# An antibody Fv against the sporulation protein YqfC

An isoleucine sits between a methionine and a glutamate in one β-strand of YqfC, a sporulation protein from *Candidatus* Epulonipiscium sp. Such a residue can offer a partner both a branched, nonpolar side chain and a backbone for hydrogen bonding.

The target sequence is: MRRKKRVVPKPETSQEVKKKMANWFEIPKEVVLDLPVLTLMGQEEIHIENYKGMIEYNEERMRVSTTCGILKIEGRGLHLKMMTTENLIITGTLLRIEYMG

The starting Fv is: VH: DVQLQESGPSLVKPSQTLSLTCSVTGDSDSVNAVSWIRKFPGNRLEYMGYVDNGDDPYYNPSLKSRISITRDTSKNQYYLDLNSVTTEDTATYYCANLELEYWGQGTLVTVSA VL: DIVLTQSPATLSVTPGNSVSLSCRASQSIIILLHWYQQKSHESPRLLIKFASESVSGIPSRFSGSGSGTDFTLSINSVETEDFGMYFCQQGLGTPWTFGGGTKLEIK

Predicted starting complex, target first:
């Protein structure tokens, strides 16, 4: 199930304060901290929610910026099936998924 | 909030190495990689590269034999080294986060004999 | 490299009027197009990300549109503080590239 994004927005708020507010209001951390949510469907498809940007894109390799670091995806026939401001769907033969950090 | 600040010499002689430091303060945990960008006289911007928290750099191919971007994780500092500079490397140098959302103030580096 | 062509190079406008700035990519960049403002002696300031997404702290008179290869930054009712340089930047293909800029100046 894809989660709805719930954020207590305060752009000047430190990450520490955001974590405290999330715990106080029982809001999931991934909503407050804009954490990436990865959903793998076998070896064929990955859904990435709450990404920051696309750094590298080709049929063998993709690098995606997230709040948890750069996510490196390697494989064969990689294809960007869908891209919105918040969501990515990458298809192909997924061989390696690694946070670079 | 995140703050980035460039530091280093403002004058470098041709053939020397241009070395700059980017210091990241404030909410530094939100910065997963630091980018370097330069602006030439005449308002042309060039993305130079980045280094991430896994020490896996990316370099613009136009600079690939001359550039090194590194970091010191204990100091939240990131370093740009550009070797064998010429007057064509005269530019304002900026550091920014990977997404280019937070930028330093920039530092003008003049390459002159 | 993906080339971004901005037009016009210079745009003269009377404060209070609205303007549109163009950025065209040499190949599709989907929606990975970002807009920056840079005033004299300042760092670039992110205005719009992902072609049309607003950025916190940016006045609502700034808006973006487009996808694929053709992108537009619109400034509704230009204010005197808006004069300066505007750059588009693509974030899809490495190396990331910037457009040549549009200078917005008082008429």
């Amino acid at each position: 199930m894809r989660r709805k994004k719930r954020v207590v927005p305060k752009p000047e708020t430190s990450q520490e304060v955001k974590k405290k507010m999330a715990n106080w209001f029982e809001i999931p951390k991934e909503v407050v901290l804009d954490l990436p949510v990865l959903t793998l469907m076998g070896q064929e498809e990955i859904h990435i929610e709450n990404y920051k940007g696309m750094i590298e894109y080709n049929e063998e390799r993709m690098r995606v910026s997230t709040t948890c670091g750069i996510l490196k995806i390697e494989g064969r026939g990689l294809h960007l099936k869908m891209m919105t401001t918040e969501n990515l769907i990458i298809t192909g033969t997924l061989l390696r998924i690694e946070y670079m950090g | 909030d995140v703050q980035l600040q460039e530091s280093g010499p403002s004058l470098v002689k041709p053939s020397q190495t241009l070395s700059l430091t980017c210091s990241v303060t404030g909410d530094s945990d939100s910065v997963n990689a630091v980018s370097w960008i330069r602006k030439f006289p005449g308002n042309r911007l060039e993305y130079m590269g980045y280094v991430d928290n896994g020490d896996d750099p990316y370099y613009n191919p136009s600079l690939k034999s001359r550039i090194s971007i590194t970091r010191d994780t204990s100091k939240n500092q990131y370093y740009l080294d550009l070797n064998s500079v010429t007057t064509e490397d005269t530019a304002t140098y900026y550091c920014a986060n990977l997404e280019l959302e937070y930028w330093g103030q920039g530092t003008l580096v003049t390459v002159s004999a | 490299d993906i080339v971004l062509t901005q037009s016009p190079a210079t745009l003269s406008v009377t404060p209070g009027n609205s303007v549109s700035l163009s950025c065209r990519a040499s190949q599709s960049i989907i929606i990975l197009l970002h807009w920056y403002q840079q005033k004299s002696h300042e760092s670039p300031r992110l205005l719009i990300k992902f072609a049309s997404e607003s950025v916190s702290g940016i006045p609502s008179r700034f808006s973006g549109s487009g996808s694929g290869t053709d992108f537009t930054l619109s400034i509704n009712s230009v204010e005197t503080e808006d004069f300066g340089m505007y750059f588009c930047q693509q974030g899809l293909g490495t190396p990331w590239t910037f457009g040549g800029g549009t200078k917005l100046e008082i008429k």

Every structure and effect described here comes from a computer model and, though plausible, remains unverified by experiment. Binder residues are marked VH or VL and numbered sequentially along each chain, not by an antibody scheme. Unmarked residues belong to the target. The starting Fv, which the model cannot place reliably on YqfC, is the first running best.

## Round 1

VH D56T with VL I30V/L32R is predicted to be harmful. The set removes a negative charge from CDR-H2 and makes CDR-L1 less hydrophobic. Neither version docks convincingly, so no contact explains the result.

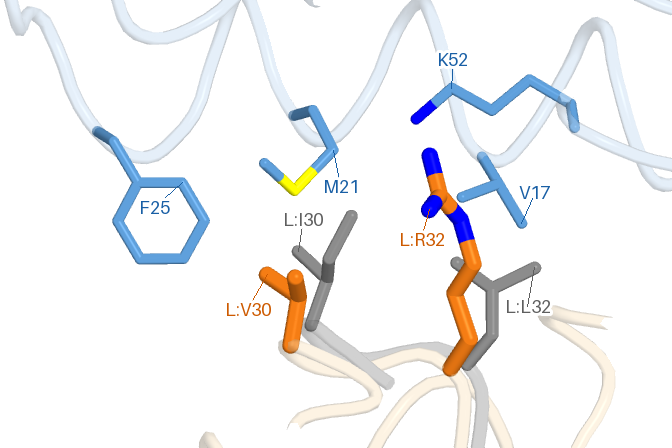
VL L32R/I30V near target Val17, Met21, Phe25 and Lys52, with the old binder laid onto the new pose (old side chains gray, new orange, target residues blue). Dashes in these pictures mark polar contacts in a single prediction; only those that persist from model to model count as bonds in the text.

## Round 2

With VH L98M and VL I31R/L32G, the modelled interaction gets weaker. CDR-H3 gains a flexible methionine, while CDR-L1 gives up two aliphatic side chains. The pose stays uncertain.

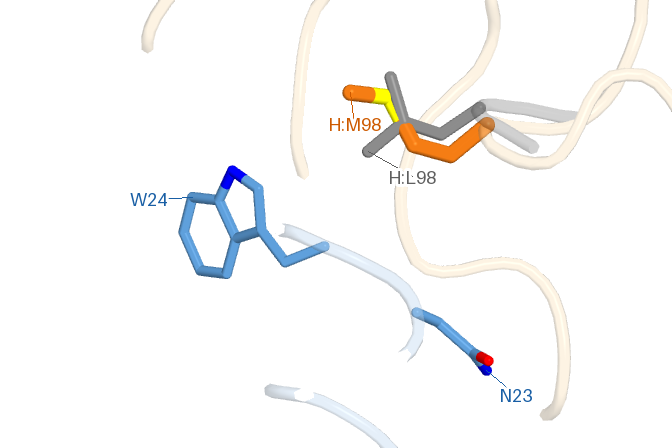
VH L98M near target Asn23 and Trp24, with the old binder laid onto the new pose.

## Round 3

VH D52E/L98R/E99R is predicted to weaken binding. It lengthens a CDR-H2 acid and puts two positive charges into CDR-H3, but yields no dependable contacts to interpret.

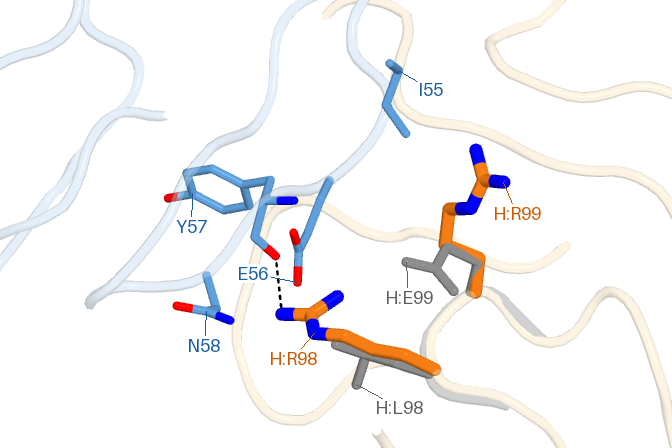
VH L98R/E99R near target Ile55, Glu56, Tyr57 and Asn58, with the old binder laid onto the new pose.

## Round 4

Under VH A33V/Y50G and VL I31V, the modelled interface deteriorates. The largest chemical change is the loss of a CDR-H2 ring, though without a trustworthy pose it cannot be blamed.

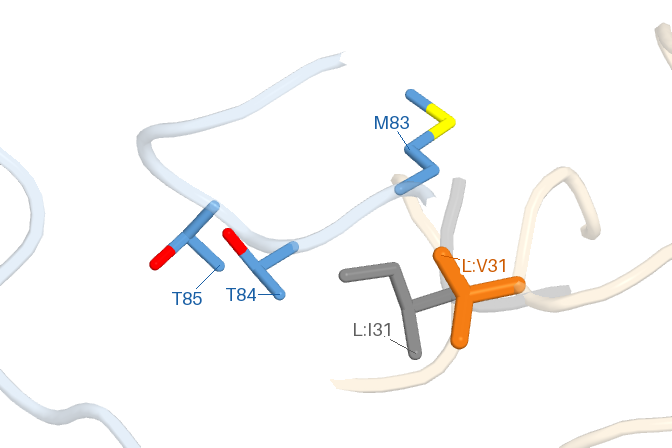
VL I31V near target Met83, Thr84 and Thr85.

## Round 5

VH D29Y/Y50F/D52Y with VL F50V is predicted to be harmful. Trading two acids for aromatic rings, while trimming both residues at position 50, leaves the docking unresolved.

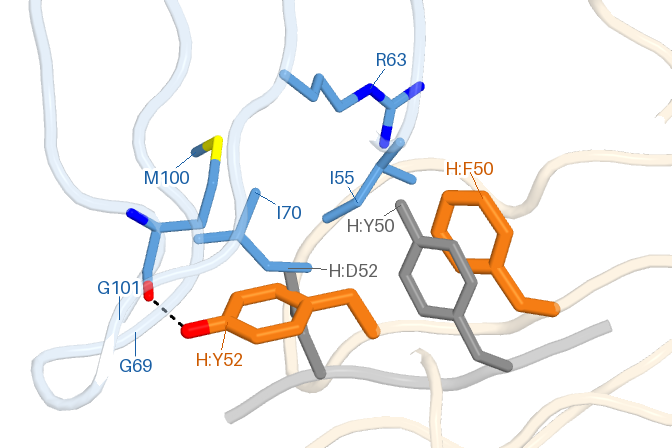
VH D52Y/Y50F near target Ile55, Arg63, Gly69, Ile70, Met100 and Gly101.

## Round 6

VH Y50D/D52K/L98V weakens the modelled interaction. It rearranges charge in CDR-H2 and shortens a CDR-H3 side chain, again with no clear placement.

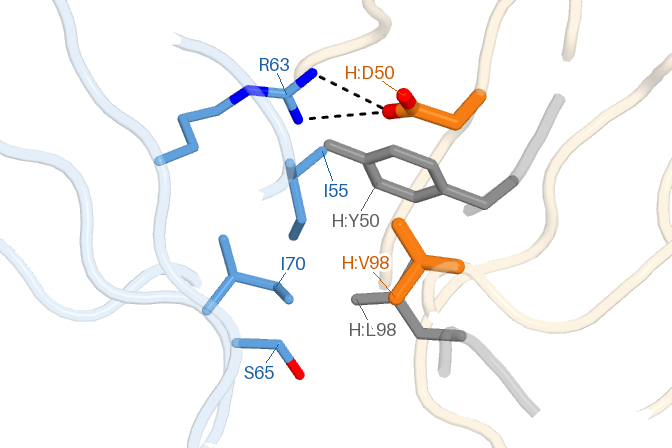
VH Y50D/L98V near target Ile55, Arg63, Ser65 and Ile70.

## Round 7

VL I30L/G91S/W96Y is predicted to weaken binding. CDR-L1 swaps one isomer for another and CDR-L3 gains two hydroxyls. The model is too unsure of the complex to show why this fares worse.

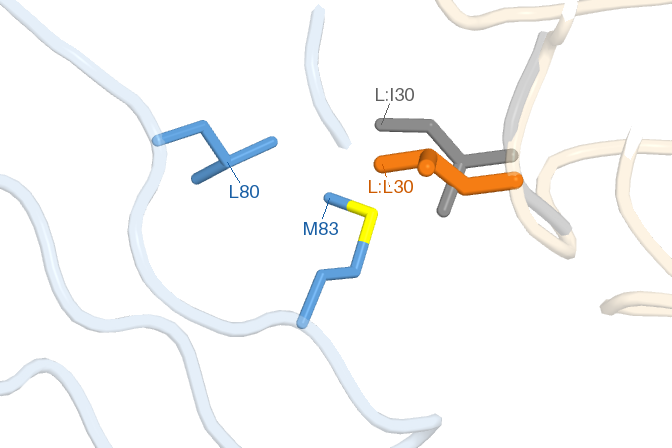
VL I30L near target Leu80 and Met83.

## Round 8

The modelled interface deteriorates with VH D27G and VL I31T/L92Q. Two nonpolar VL side chains turn polar, which might cost hydrophobic burial, but no reliable pose supports that reading. The starting Fv remains the running best.

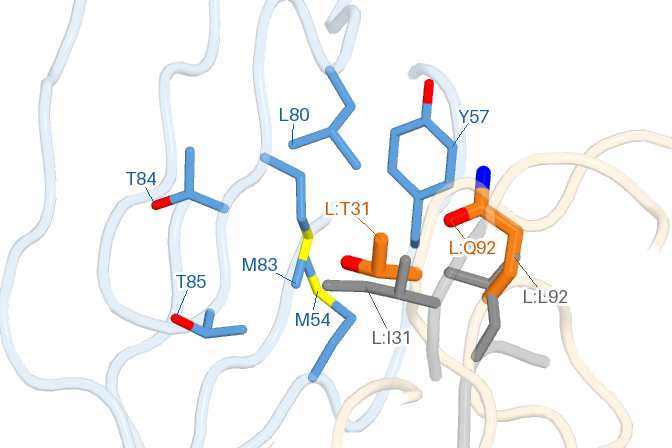
VL I31T/L92Q near target Met54, Tyr57, Leu80, Met83, Thr84 and Thr85.

## Round 9

VH S28V with VL I30F/T94V is predicted to be helpful, and all three mutations are carried forward. The Fv now takes a defined position. VL Phe30 in CDR-L1 rests against Leu80. VL Val94 in CDR-L3 lies against Ile55 and Glu56 and forms a backbone-to-backbone hydrogen bond with Ile55, much as neighbouring β-strands do.

VH Val28 makes no lasting contact, so the VL changes are the likelier contributors, although none is tested alone.

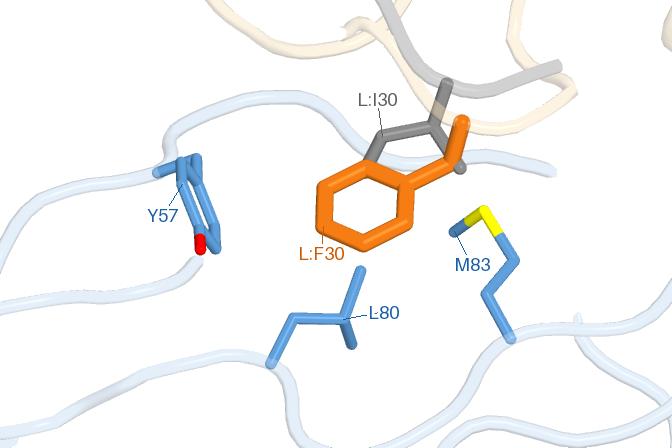
VL I30F near target Tyr57, Leu80 and Met83.

## Round 10

VL W96F is predicted to strengthen binding greatly and joins the running best. Both the old and the new CDR-L3 ring contact Ile55, and the added contacts appear elsewhere. The backbone of VH Ser30 hydrogen-bonds to Lys52, VH Asn32 hydrogen-bonds to Ser65, and VL Phe50 meets Arg3.

A compact, wholly nonpolar ring may let both domains settle around Ile55. Size need not be the whole story, since tyrosine here belonged to the unsuccessful set of round 7.

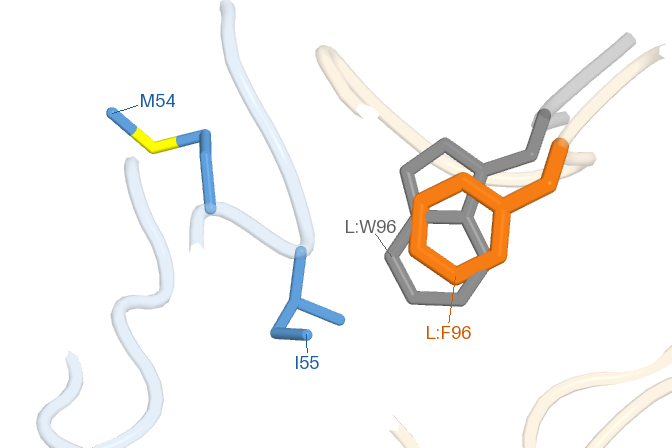
VL W96F near target Met54 and Ile55.

## Round 11

With VL G91Y, the modelled interaction gets much weaker. The CDR-L3 glycine only grazes Met54, whereas the tyrosine presses against Gly53 and Ile55. Meanwhile, VL Phe50 and VL Glu53 lose their packing against Arg3.

The ring probably wedges into a close approach to the target strand and displaces the Fv. A residue can gain contacts at the expense of the overall fit.

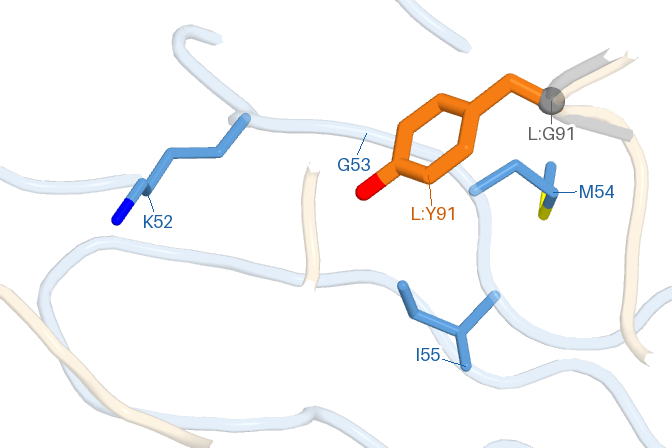
VL G91Y near target Lys52, Gly53, Met54 and Ile55.

## Round 12

VH G54L/L98I with VL V94Y is predicted to be very harmful. VH Leu54 reaches Met100 and VH Tyr58 meets Arg63, but the losses are broader. VH Leu98 spans Ile55 and Ile70, while isoleucine there keeps only Ile55. VL Tyr94 merely brushes Ile55, without the backbone hydrogen bond. VH Asp52 also leaves Ile70, and the VL contacts with Arg3 disappear.

Tyrosine has the same backbone groups as valine, so the missing bond suggests that the loop has shifted.

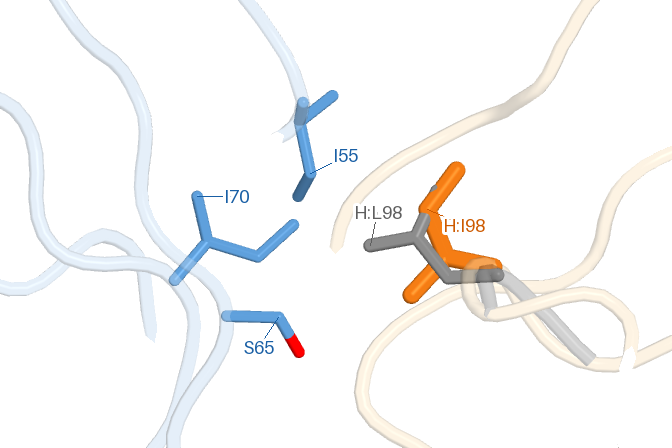
VH L98I near target Ile55, Ser65 and Ile70.

## Round 13

The modelled interface deteriorates sharply under VH Y50R and VL L32Y/G93E, and the Fv no longer docks reliably. In the running best, VH Tyr50 lies against Ile55, VL Leu32 contacts Met54 and Met83, and VL Gly93 skims Ile55 and Glu56.

Each change is a plausible culprit: a charge beside Ile55, extra bulk against the methionines, or an acid beside Glu56.

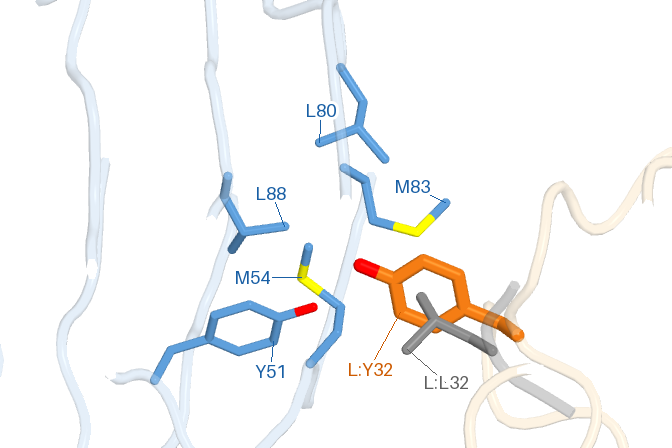
VL L32Y near target Tyr51, Met54, Leu80, Met83 and Leu88.

## Round 14

VH S30D/Y50T with VL E53W is predicted to weaken binding considerably. VH Asp30 loses the backbone hydrogen bond to Lys52, despite its complementary charge. VH Thr50 appears too short to reach Ile55, which also loses VL Phe96. In CDR-L2, VL Trp53 keeps the contact with Thr85 but cannot reproduce the glutamate's salt bridge to Arg3, and VL Phe50 leaves Arg3 too.

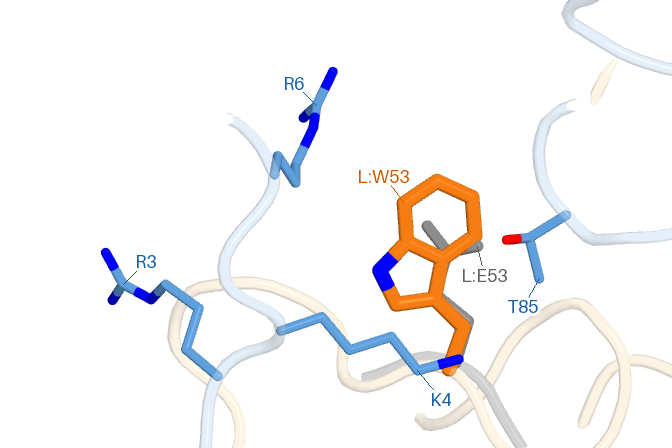
VL E53W near target Arg3, Lys4, Arg6 and Thr85.

## Round 15

With VH D52M and VL L32A/G93N, the modelled interface improves, giving a new running best. VH Met52 keeps Ile70 and adds Met100. VL Ala32 retains Met83 but releases Met54. VL Asn93 lies along Glu56 and Tyr57 and hydrogen-bonds to the Tyr57 backbone, a job well suited to a neutral amide.

VH Asp55 gains a salt bridge to Arg63 and contact with Met100, and VL Phe50 reaches Met83. These gains apparently outweigh the loss of the VH Ser30 and VH Asn32 hydrogen bonds and of the latter's contact with Gly69.

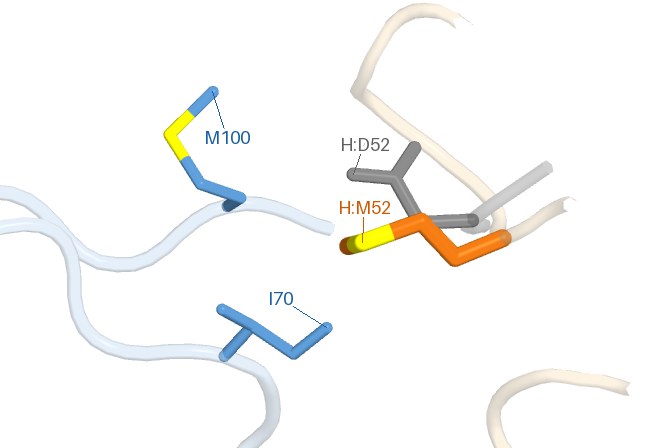
VH D52M near target Ile70 and Met100.

## Round 16

VH N53D with VL G91S/L92F is predicted to be harmful. VH position 53 and VL position 91 make only glancing contacts before and after. VL Phe92 keeps Tyr57 but exchanges the leucine's Met54 contact for Leu80. VL Phe30 loses Tyr57, while VL Val94 gains Glu56.

The two phenylalanines may compete for one hydrophobic patch.

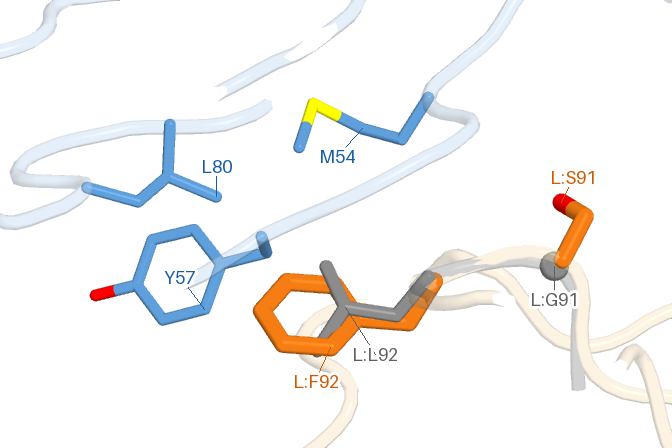
VL L92F/G91S near target Met54, Tyr57 and Leu80.

## Round 17

VH M52E with VL F30M/N93L makes the modelled interaction far weaker. VH Glu52 forms a salt bridge to Arg63, but VH Asp55 loses its own, and position 52 no longer reaches Met100. VL Met30 keeps Leu80 and Met83 while trading Tyr57 for Met82. VL Leu93 keeps the asparagine's neighbours, but its side chain cannot hydrogen-bond to Tyr57. VL Phe96 also slips off Ile55.

The salt bridge thus only changes hands, while the hold on the strand appears to loosen.

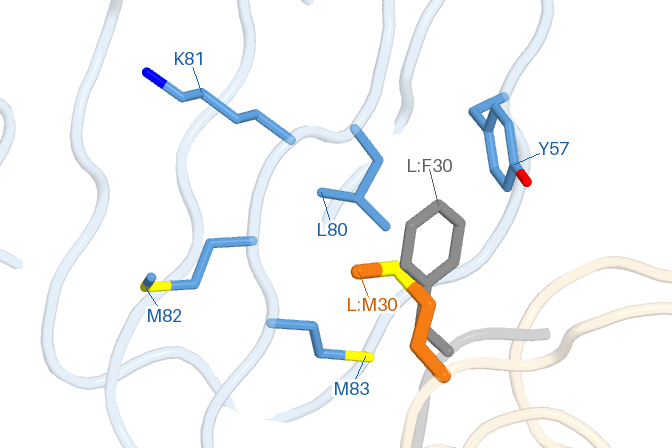
VL F30M near target Tyr57, Leu80, Lys81, Met82 and Met83.

## Round 18

VH S30R/M52D/N53Q with VL V94I is predicted to strengthen binding, and the set is kept. Where serine hardly reaches Lys52, VH Arg30 makes a backbone hydrogen bond to it and adds a salt bridge to Asp34 in a target helix. VL Ile94 preserves the backbone bond to Ile55 and extends its packing to Glu56. VH Asn32 regains Ser65 and Gly69 and adds Ile70.

The restored VH Asp52 holds Ile70 but not Met100, VH Asp55 loses Arg63 and Met100, and VH Gln53 has no steady partner. Renewed anchoring by CDR-H1 seems to compensate, though no mutation is isolated.

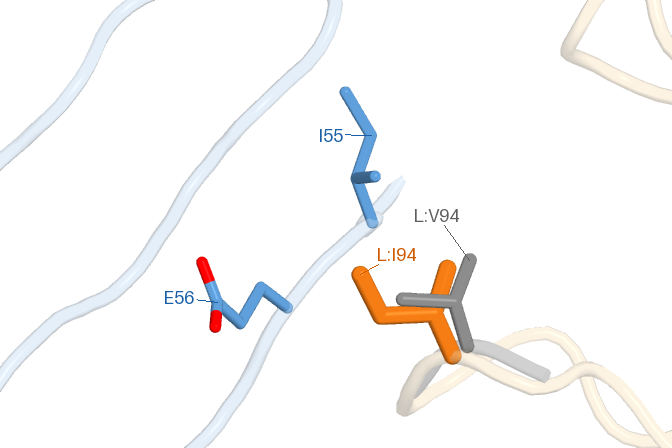
VL V94I near target Ile55 and Glu56.

## The resulting design

The best design overall is that of round 18: VH: DVQLQESGPSLVKPSQTLSLTCSVTGDVDRVNAVSWIRKFPGNRLEYMGYVDQGDDPYYNPSLKSRISITRDTSKNQYYLDLNSVTTEDTATYYCANLELEYWGQGTLVTVSA VL: DIVLTQSPATLSVTPGNSVSLSCRASQSIFIALHWYQQKSHESPRLLIKFASESVSGIPSRFSGSGSGTDFTLSINSVETEDFGMYFCQQGLNIPFTFGGGTKLEIK

It carries VH S28V/S30R/N53Q and VL I30F/L32A/G93N/T94I/W96F. Its modelled interface is well defined and much better than that of the starting Fv.

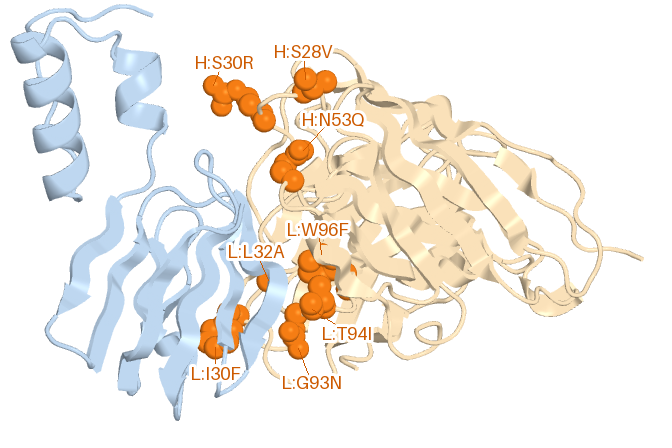
The final complex, with the target pale blue, the binder pale orange and side chains that differ from the start as orange spheres.

## What YqfC asks of a binder

The predictions favor a nonpolar enclosure for Ile55, built from VH Tyr50, VH Leu98, VL Ile94 and VL Phe96, with the leucine also reaching Ile70. Phenylalanine in place of tryptophan at VL position 96 is the only gain traced to a single mutation. Along the same strand, they favor valine or isoleucine at VL position 94, bonded to the Ile55 backbone, and asparagine at VL position 93, bonded to the Tyr57 backbone.

The patch formed by Met54, Tyr57, Leu80 and Met83 suits a ring at VL position 30, supported by aliphatic VL Ile31, Ala32 and Leu92 and aromatic VL Phe50. VH supplies most of the polar partners: VH Arg30 for Asp34, VH Glu99 for Lys52, VH Asp56 for Arg63, and VH Asn32 for Ser65 and the Thr66 backbone.

The clearest thing to avoid is bulk at VL position 91, where glycine is favored. On weaker evidence, drawn from combined mutations, the predictions also discourage replacing VH Tyr50 or VH Leu98, placing large rings at VL positions 32, 92 or 94, and putting an acid next to Glu56.